Our starting design is a nanobody modelled against a DM2 domain-containing protein from Pseudomonadota, where it sits on a mostly helical face. The structures and the changes in binding all come from computation, not from experiment.

The target: MTPSPELAEIVGAAPLPRTEVIKKTWEHIKKHDLQDPANKRMVNADAKLRPIFGKPQVSMFEMTKLLNAHLR

The starting nanobody: QVQLQESGGGLVQAGDSLRLSCAASGRLLDDNLVGWFRQAPGKEREFVAASLLQTFYADSVKGRFTISRNNAKNTVYLQMNSLKPEDTAVYYCVAQYEVYDDEYDGLVLEDYWGQGTQVTVSS

Here is the predicted structure of the unmutated complex.
């Protein structure tokens, strides 16, 4: 599946499986410490995630749906 | 066509353990996101645990509860140890599946919920 330009900033532009998209996105989240420290199921958007989330914070259940919407 | 059925709830005493099961039918769990939520009377549903590439827990249950899955049995588990009266709730399992959406004209992810199983912890 092919990432959108926005998603490609995190996972690269080459086609890849949804599972790899989720894996690479979590690597980005951990690298940049984007989990809410009081509620670790919640992810705070940085500059790269903000265009994908459309809001400052989402749950991990919402995030999987939003990432899927950025795959063709 | 996808159905999730929780089991294993009941009445126990504080300090006891319970293991909840959530059997999926109709479709395989595969590597999909699965989780457990709970709702006490008069309160909002709250997150308990989830599993995708790794496991996640609410702070209130971390170290006491363990989510796991057995894909051969198409089943998700929640092992609950050192139960407390505040753990009393209806426990719901959830799993995400791809479904075709006519409006989107493609595959989307949808959350499927079980009917819930009651856990009651007496002091």
């Amino acid at each position: 599946m092919t990432p959108s330009p926005e998603l490609a900033e995190i996972v690269g532009a080459a086609p890849l499986p949804r599972t790899e998209v989720i894996k690479k996105t979590w690597e980005h989240i951990k690298k940049h410490d984007l989990q809410d420290p009081a509620n670790k199921r919640m992810v705070n958007a940085d500059a790269k995630l903000r265009p994908i989330f459309g809001k400052p914070q989402v749950s991990m259940f919402e995030m999987t749906k939003l990432l899927n919407a950025h795959l063709r | 066509q996808v159905q999730l059925q929780e089991s294993g709830g009941g009445l126990v005493q504080a300090g006891d353990s319970l293991r909840l099961s959530c059997a999926a039918s109709g479709r395989l769990l595969d590597d999909n996101l699965v989780g457990w939520f709970r709702q006490a009377p008069g309160k909002e549903r709250e997150f308990v645990a989830a599993s995708l590439l790794q496991t996640f827990y609410a702070d209130s249950v971390k170290g006491r509860f363990t989510i796991s899955r057995n894909n051969a049995k198409n089943t998700v588990y929640l092992q609950m140890n050192s139960l407390k009266p505040e753990d009393t709730a209806v426990y719901y399992c959830v799993a995400q599946y791809e479904v075709y959406d006519d409006e989107y004209d493609g595959l989307v992810l949808e959350d499927y919920w079980g009917q819930g199983t009651q856990v009651t912890v007496s002091s």

Residues are numbered sequentially along each chain, not by an antibody scheme. The binder's CDR1 and framework meet target M60, F61 and R41, its CDR2 lies along target I22, K23 and W26, and its CDR3 reaches target R18, T64, K65 and N68. Each step edits the template, the best design so far.

We begin with D111S, in CDR3, where the aspartate forms a salt bridge with target K65. The edit is predicted to destabilize the complex. No reliable pose emerges, and the likely cost is the lost charge pairing. We keep the template.

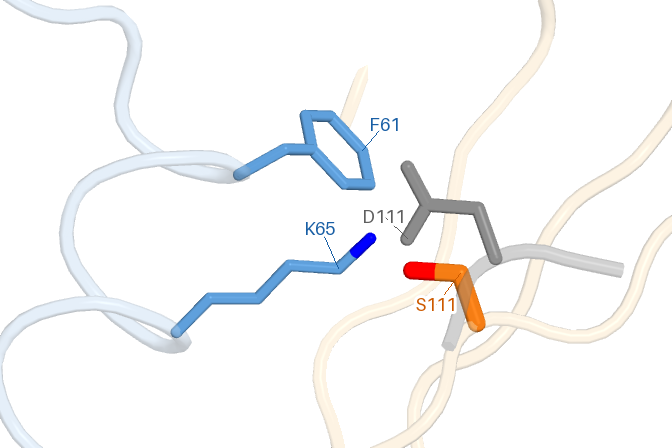
D111S beside target F61 and K65, with the old side chain gray, the new one orange and the target's residues blue. The close-ups each come from a single predicted structure, whose polar contacts are dashed; the description keeps to bonds found in a majority of the models.

Next is L52I, at a CDR2 leucine resting against target I22. Predicted stability stays about the same. Isoleucine touches I22 too, so either hydrophobic shape seems to serve. The leucine stays for now.

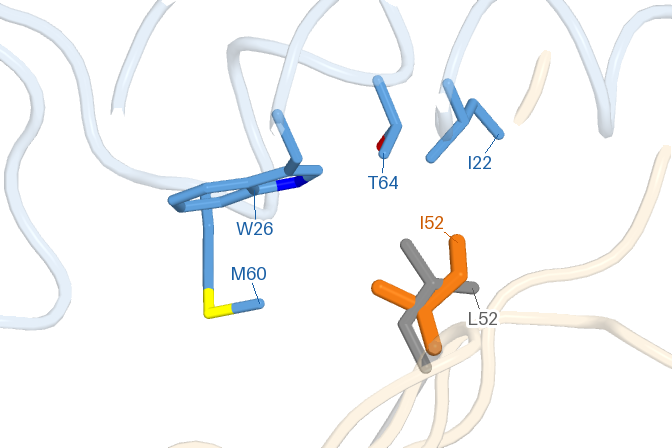
L52I with target I22, W26, M60 and T64.

L33W changes the CDR1 leucine that lies against target M60 and F61. This is predicted to destabilize the complex greatly. The model finds no convincing pose, perhaps because tryptophan is too bulky for the space. We discard it.

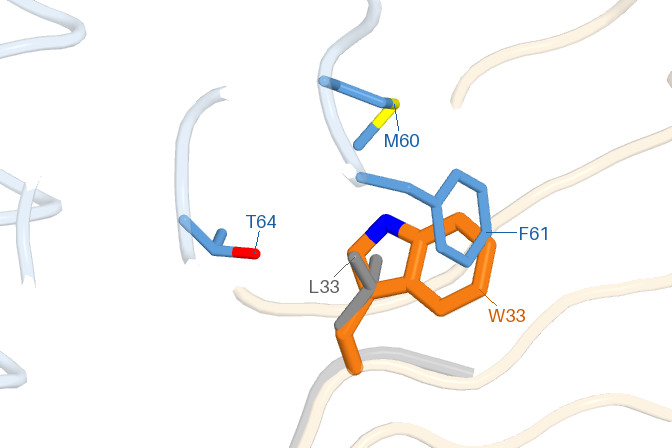
L33W, overlaid on the earlier pose, with target M60, F61 and T64.

Now we pair L109I with D111L. In CDR3, L109 touches target T64, K65 and N68, while D111 pairs with K65. Together they are predicted to destabilize the complex severely, and both are dropped. The pose is uncertain. Losing the aspartate is a plausible cause, though the isoleucine may contribute.

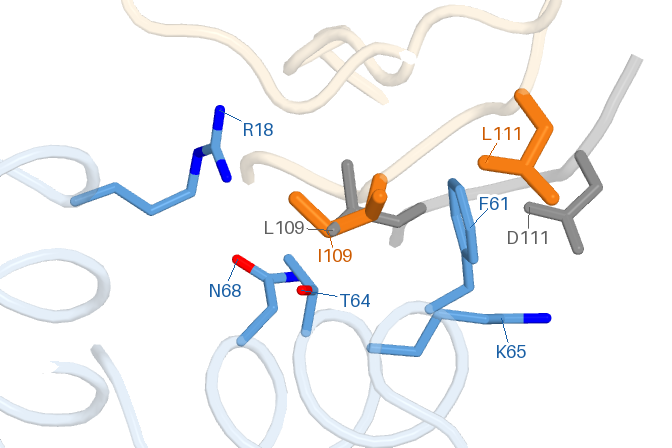
L109I and D111L with target R18, F61, T64, K65 and N68.

F56L replaces a CDR2 ring that contacts target W26 and M60. The complex is predicted to be about as stable as before. Leucine keeps both contacts, suggesting that an aromatic ring is dispensable. Elsewhere, binder Y104 gains a hydrogen bond to target R72, while binder K62 nears the like charge of target K40. The template stands.

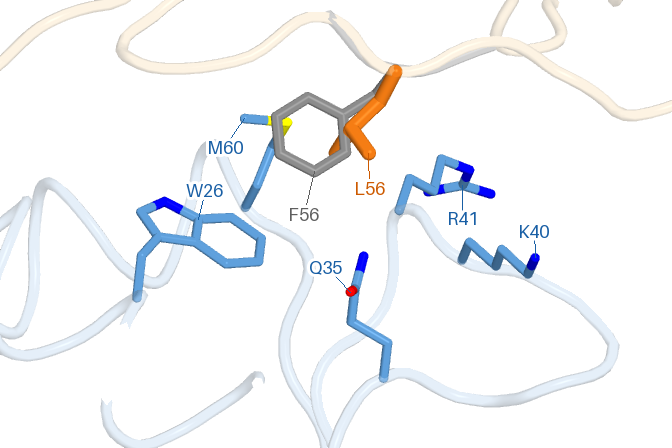
F56L with target W26, Q35, K40, R41 and M60.

The next step combines E98Y and L107Q in CDR3. E98 forms a salt bridge with target R18, and L107 hydrogen-bonds through its backbone to target N68. The pair is predicted to stabilize the complex. Y98 lies against R18 and N68, while Q107 keeps the backbone bond and also touches R18. Packing around the arginine may outweigh the lost salt bridge, but we cannot credit either edit alone. Both enter the template.

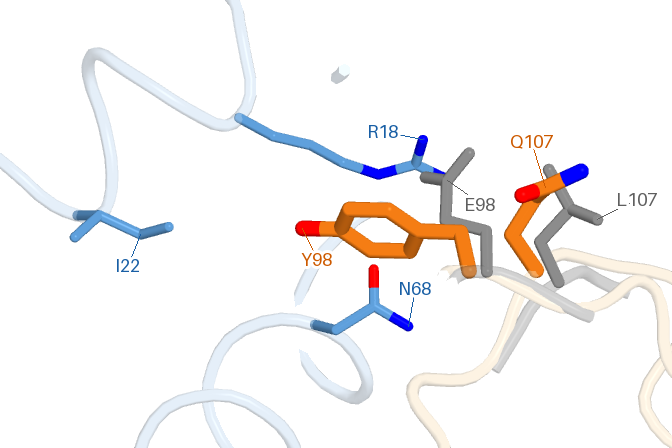
E98Y and L107Q with target R18, I22 and N68.

L109G removes a side chain that now rests on target T64 and K65. This edit is predicted to stabilize the complex, and we carry it forward. Glycine only grazes target K65 and N68, but over in CDR1, binder D31 gains a salt bridge to target R18 and contact with T19. Shedding bulk may let the nanobody settle differently.

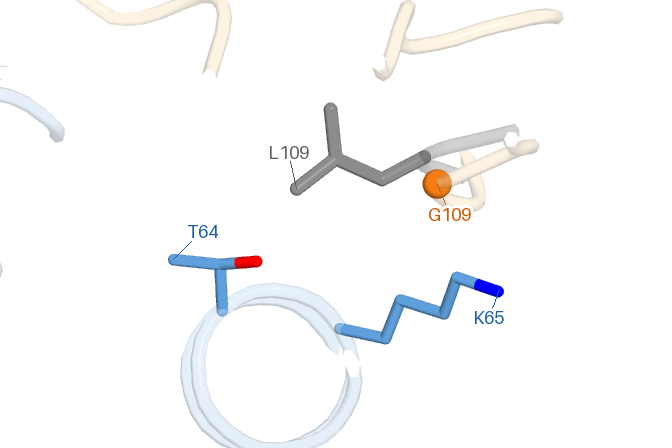
L109G with target T64 and K65.

Then come D31L, L33Q and Y98F. D31 pairs with target R18 and touches T19, L33 meets target M60 and F61, and Y98 contacts target R18 and N68. The prediction is a strongly destabilized complex, so none is kept. L31 touches target T19 and K23, Q33 hydrogen-bonds to the target's M60 backbone, and F98 reaches target I22, L67 and L71, among others. Those gains may not repay the lost R18 salt bridge and binder Q107's lost bond to target N68.

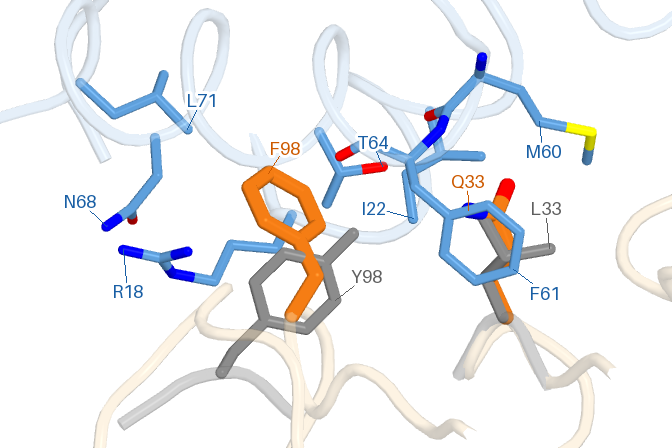
Y98F and L33Q with target R18, I22, M60, F61, T64, N68 and L71, the old binder overlaid on the new pose.

We try L33V, Y98W and Y104V together. L33 sits on target M60 and F61, Y98 on target R18 and N68, and Y104 touches target R72 and hydrogen-bonds to the backbone of A69. These are predicted to destabilize the complex sharply. W98 adds target T64 and K65, but V33 loses M60 and V104 makes no lasting contact. The shorter side chains may be responsible, though neither is tested alone. The template is unchanged.

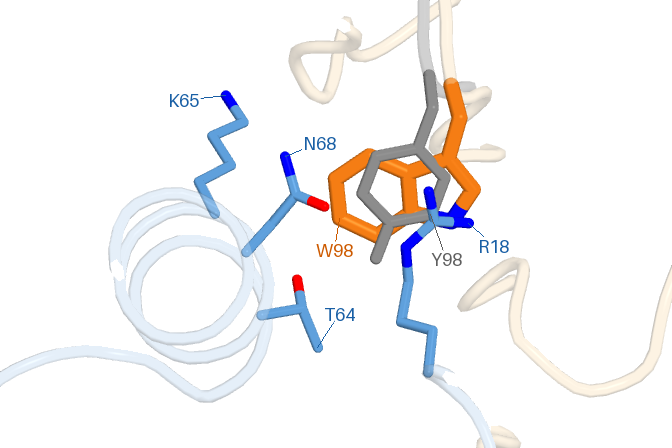
Y98W with target R18, T64, K65 and N68.

With L33K, we again replace the leucine against target M60 and F61. A large destabilization of the complex is predicted. No dependable pose forms, plausibly because burying a charge against nonpolar side chains is costly. Leucine stays.

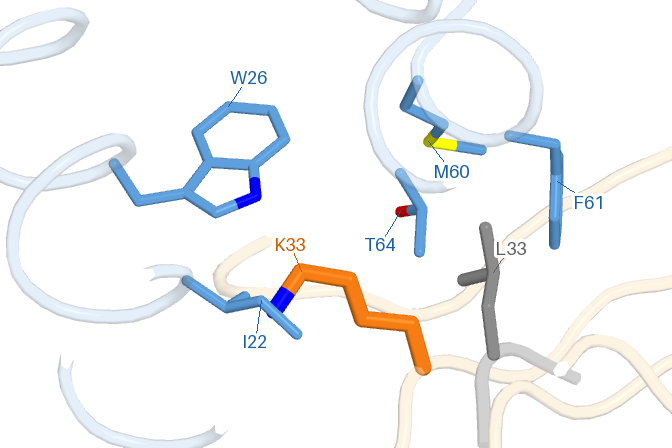
L33K with target I22, W26, M60, F61 and T64.

Now consider L33F, A50R and D111E. L33 and A50 both touch target F61, L33 also meets M60, and D111 pairs with target K65. The combination is predicted to destabilize the complex heavily and is set aside. Without a trustworthy pose, we can only suspect that larger side chains crowd F61.

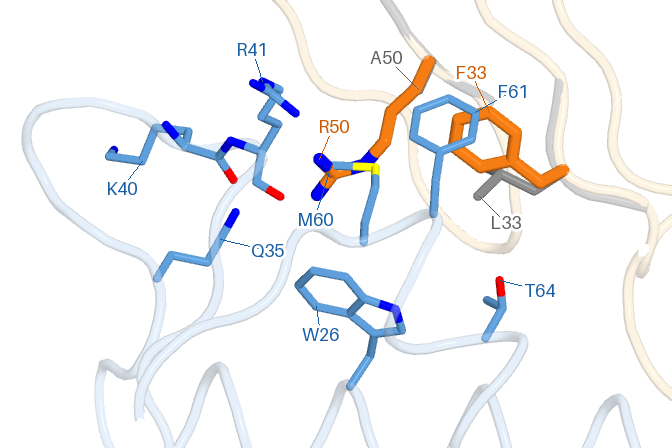
L33F and A50R, overlaid on the earlier pose, with target W26, Q35, K40, R41, M60, F61 and T64.

Next we make D31E, L52I and Q54M. D31 engages target R18 and T19, L52 touches target I22, and Q54, in CDR2, hydrogen-bonds to target K30. The set is predicted to stabilize the complex, and all three join the template. E31 keeps the R18 salt bridge, I52 stays on I22, and M54 trades the hydrogen bond for packing against target W26. Since L52I alone made little difference earlier, the longer acid or the new hydrophobic contact is the likelier source of the gain.

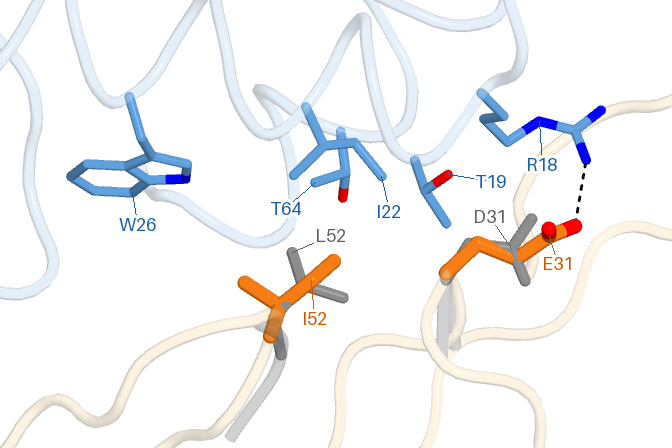
D31E and L52I with target R18, T19, I22, W26 and T64.

Another step brings I52E, D59S and Y104R. I52 rests on target I22, D59 brushes target P37 and K40, and Y104 now hydrogen-bonds to target R72. Together they are predicted to destabilize the complex substantially. E52 still touches I22, S59 has no persistent contact, and R104 bonds to the target backbone at N68 and A69. An acid against isoleucine, or an arginine near R72, could be the cost. We keep none.

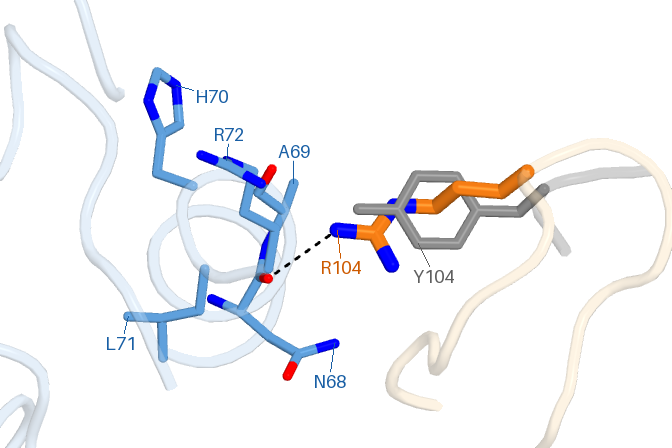
Y104R with target N68, A69, H70, L71 and R72.

We turn to G35A, Y104T and D111E. G35 barely reaches target F61, Y104 bonds to target R72, and D111 pairs with target K65. Here the complex is predicted to be strongly destabilized, and the template stands. A35 and E111 both contact F61, and the K65 salt bridge survives, but T104 loses touch with the target. Crowding at F61 or the missing R72 bond might explain it.

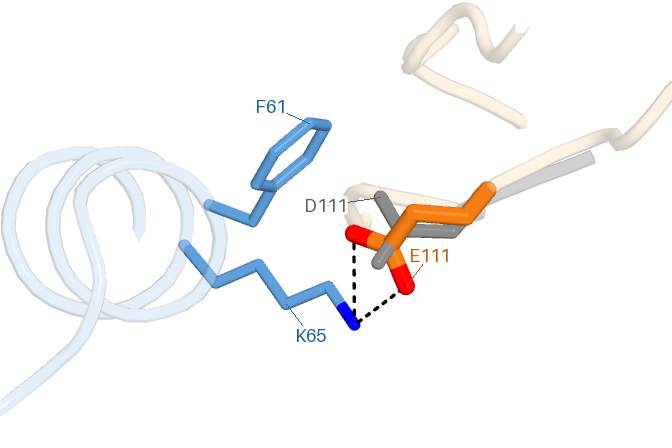
D111E with target F61 and K65.

D111M, on its own, replaces the acid paired with target K65. It is predicted to destabilize the complex by a wide margin. Methionine leans on target F61 instead, and binder E31 also loses its salt bridge to target R18. Hydrophobic contact seems a poor substitute for the charge pair, so we retain aspartate.

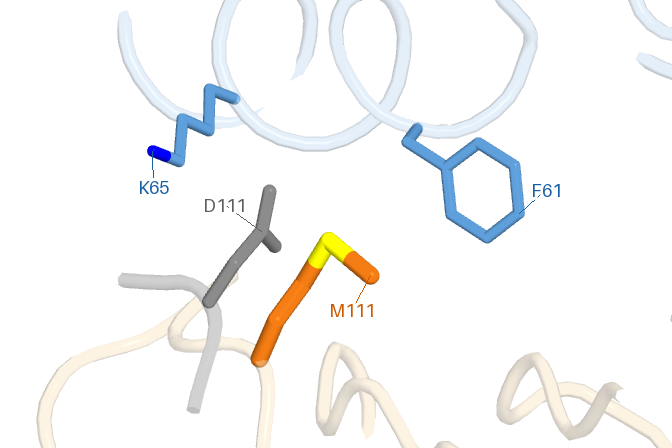
D111M with target F61 and K65.

F56R and Y104E change the ring against target W26 and M60 and the tyrosine bonded to target R72. The pair is predicted to destabilize the complex greatly and is dropped. No credible pose remains. Arginine may suit that hydrophobic patch poorly, particularly with target K40 and R41 nearby, but the glutamate's share is unknown.

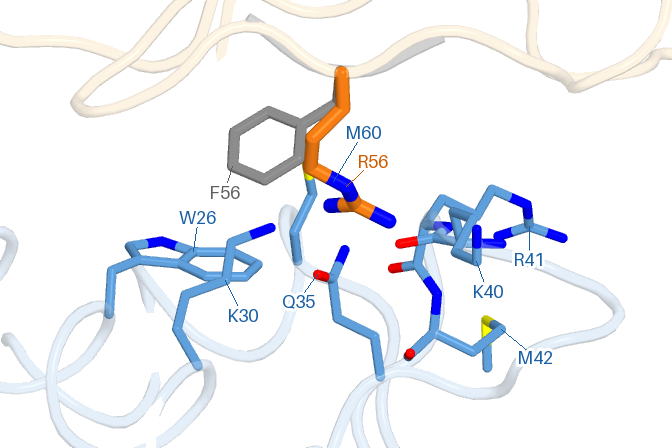
F56R, overlaid on the earlier pose, with target W26, K30, Q35, K40, R41, M42 and M60.

The best design overall carries D31E, L52I, Q54M, E98Y, L107Q and L109G. It is predicted to form a far more stable complex than the start, with a confidently modelled interface.

Its sequence: QVQLQESGGGLVQAGDSLRLSCAASGRLLDENLVGWFRQAPGKEREFVAASILMTFYADSVKGRFTISRNNAKNTVYLQMNSLKPEDTAVYYCVAQYYVYDDEYDGQVGEDYWGQGTQVTVSS

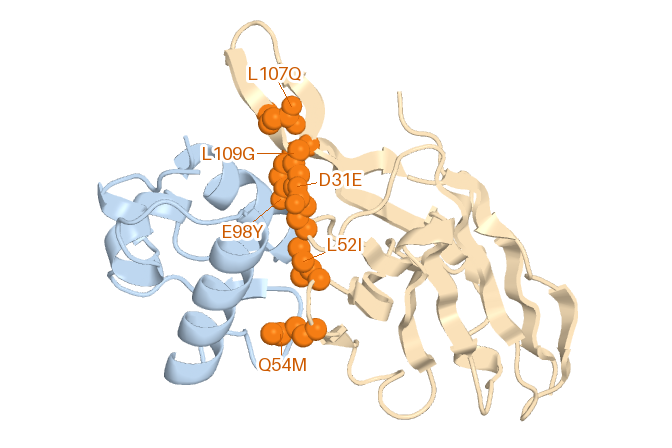
The whole final complex, target pale blue and binder pale orange, with side chains that differ from the start as orange spheres.

So what does this target want? The predictions favor a hydrophobic center with polar partners around it. Target M60 and F61 take leucine at binder position 33, with binder F37 and V94 also against F61. Target I22 accepts leucine or isoleucine at binder 52, and target W26 accepts phenylalanine or leucine at binder 56, with methionine at 54 alongside.

Around that center, the predictions favor aspartate at binder 111 for target K65, an acid at binder 31 for target R18, and glycine at binder 109. Binder Y98 and Q107, favored as a pair, cover target R18 and N68, while binder Q96 hydrogen-bonds to target T64 and the F61 backbone. Tyrosine at binder 104, facing target R72, looks worth keeping, though it was only replaced alongside other edits.

The predictions argue against bulk or charge at binder 33 and against removing the acid at 111. More tentatively, they disfavor charges at binder 52 and 56 and extra crowding around target F61.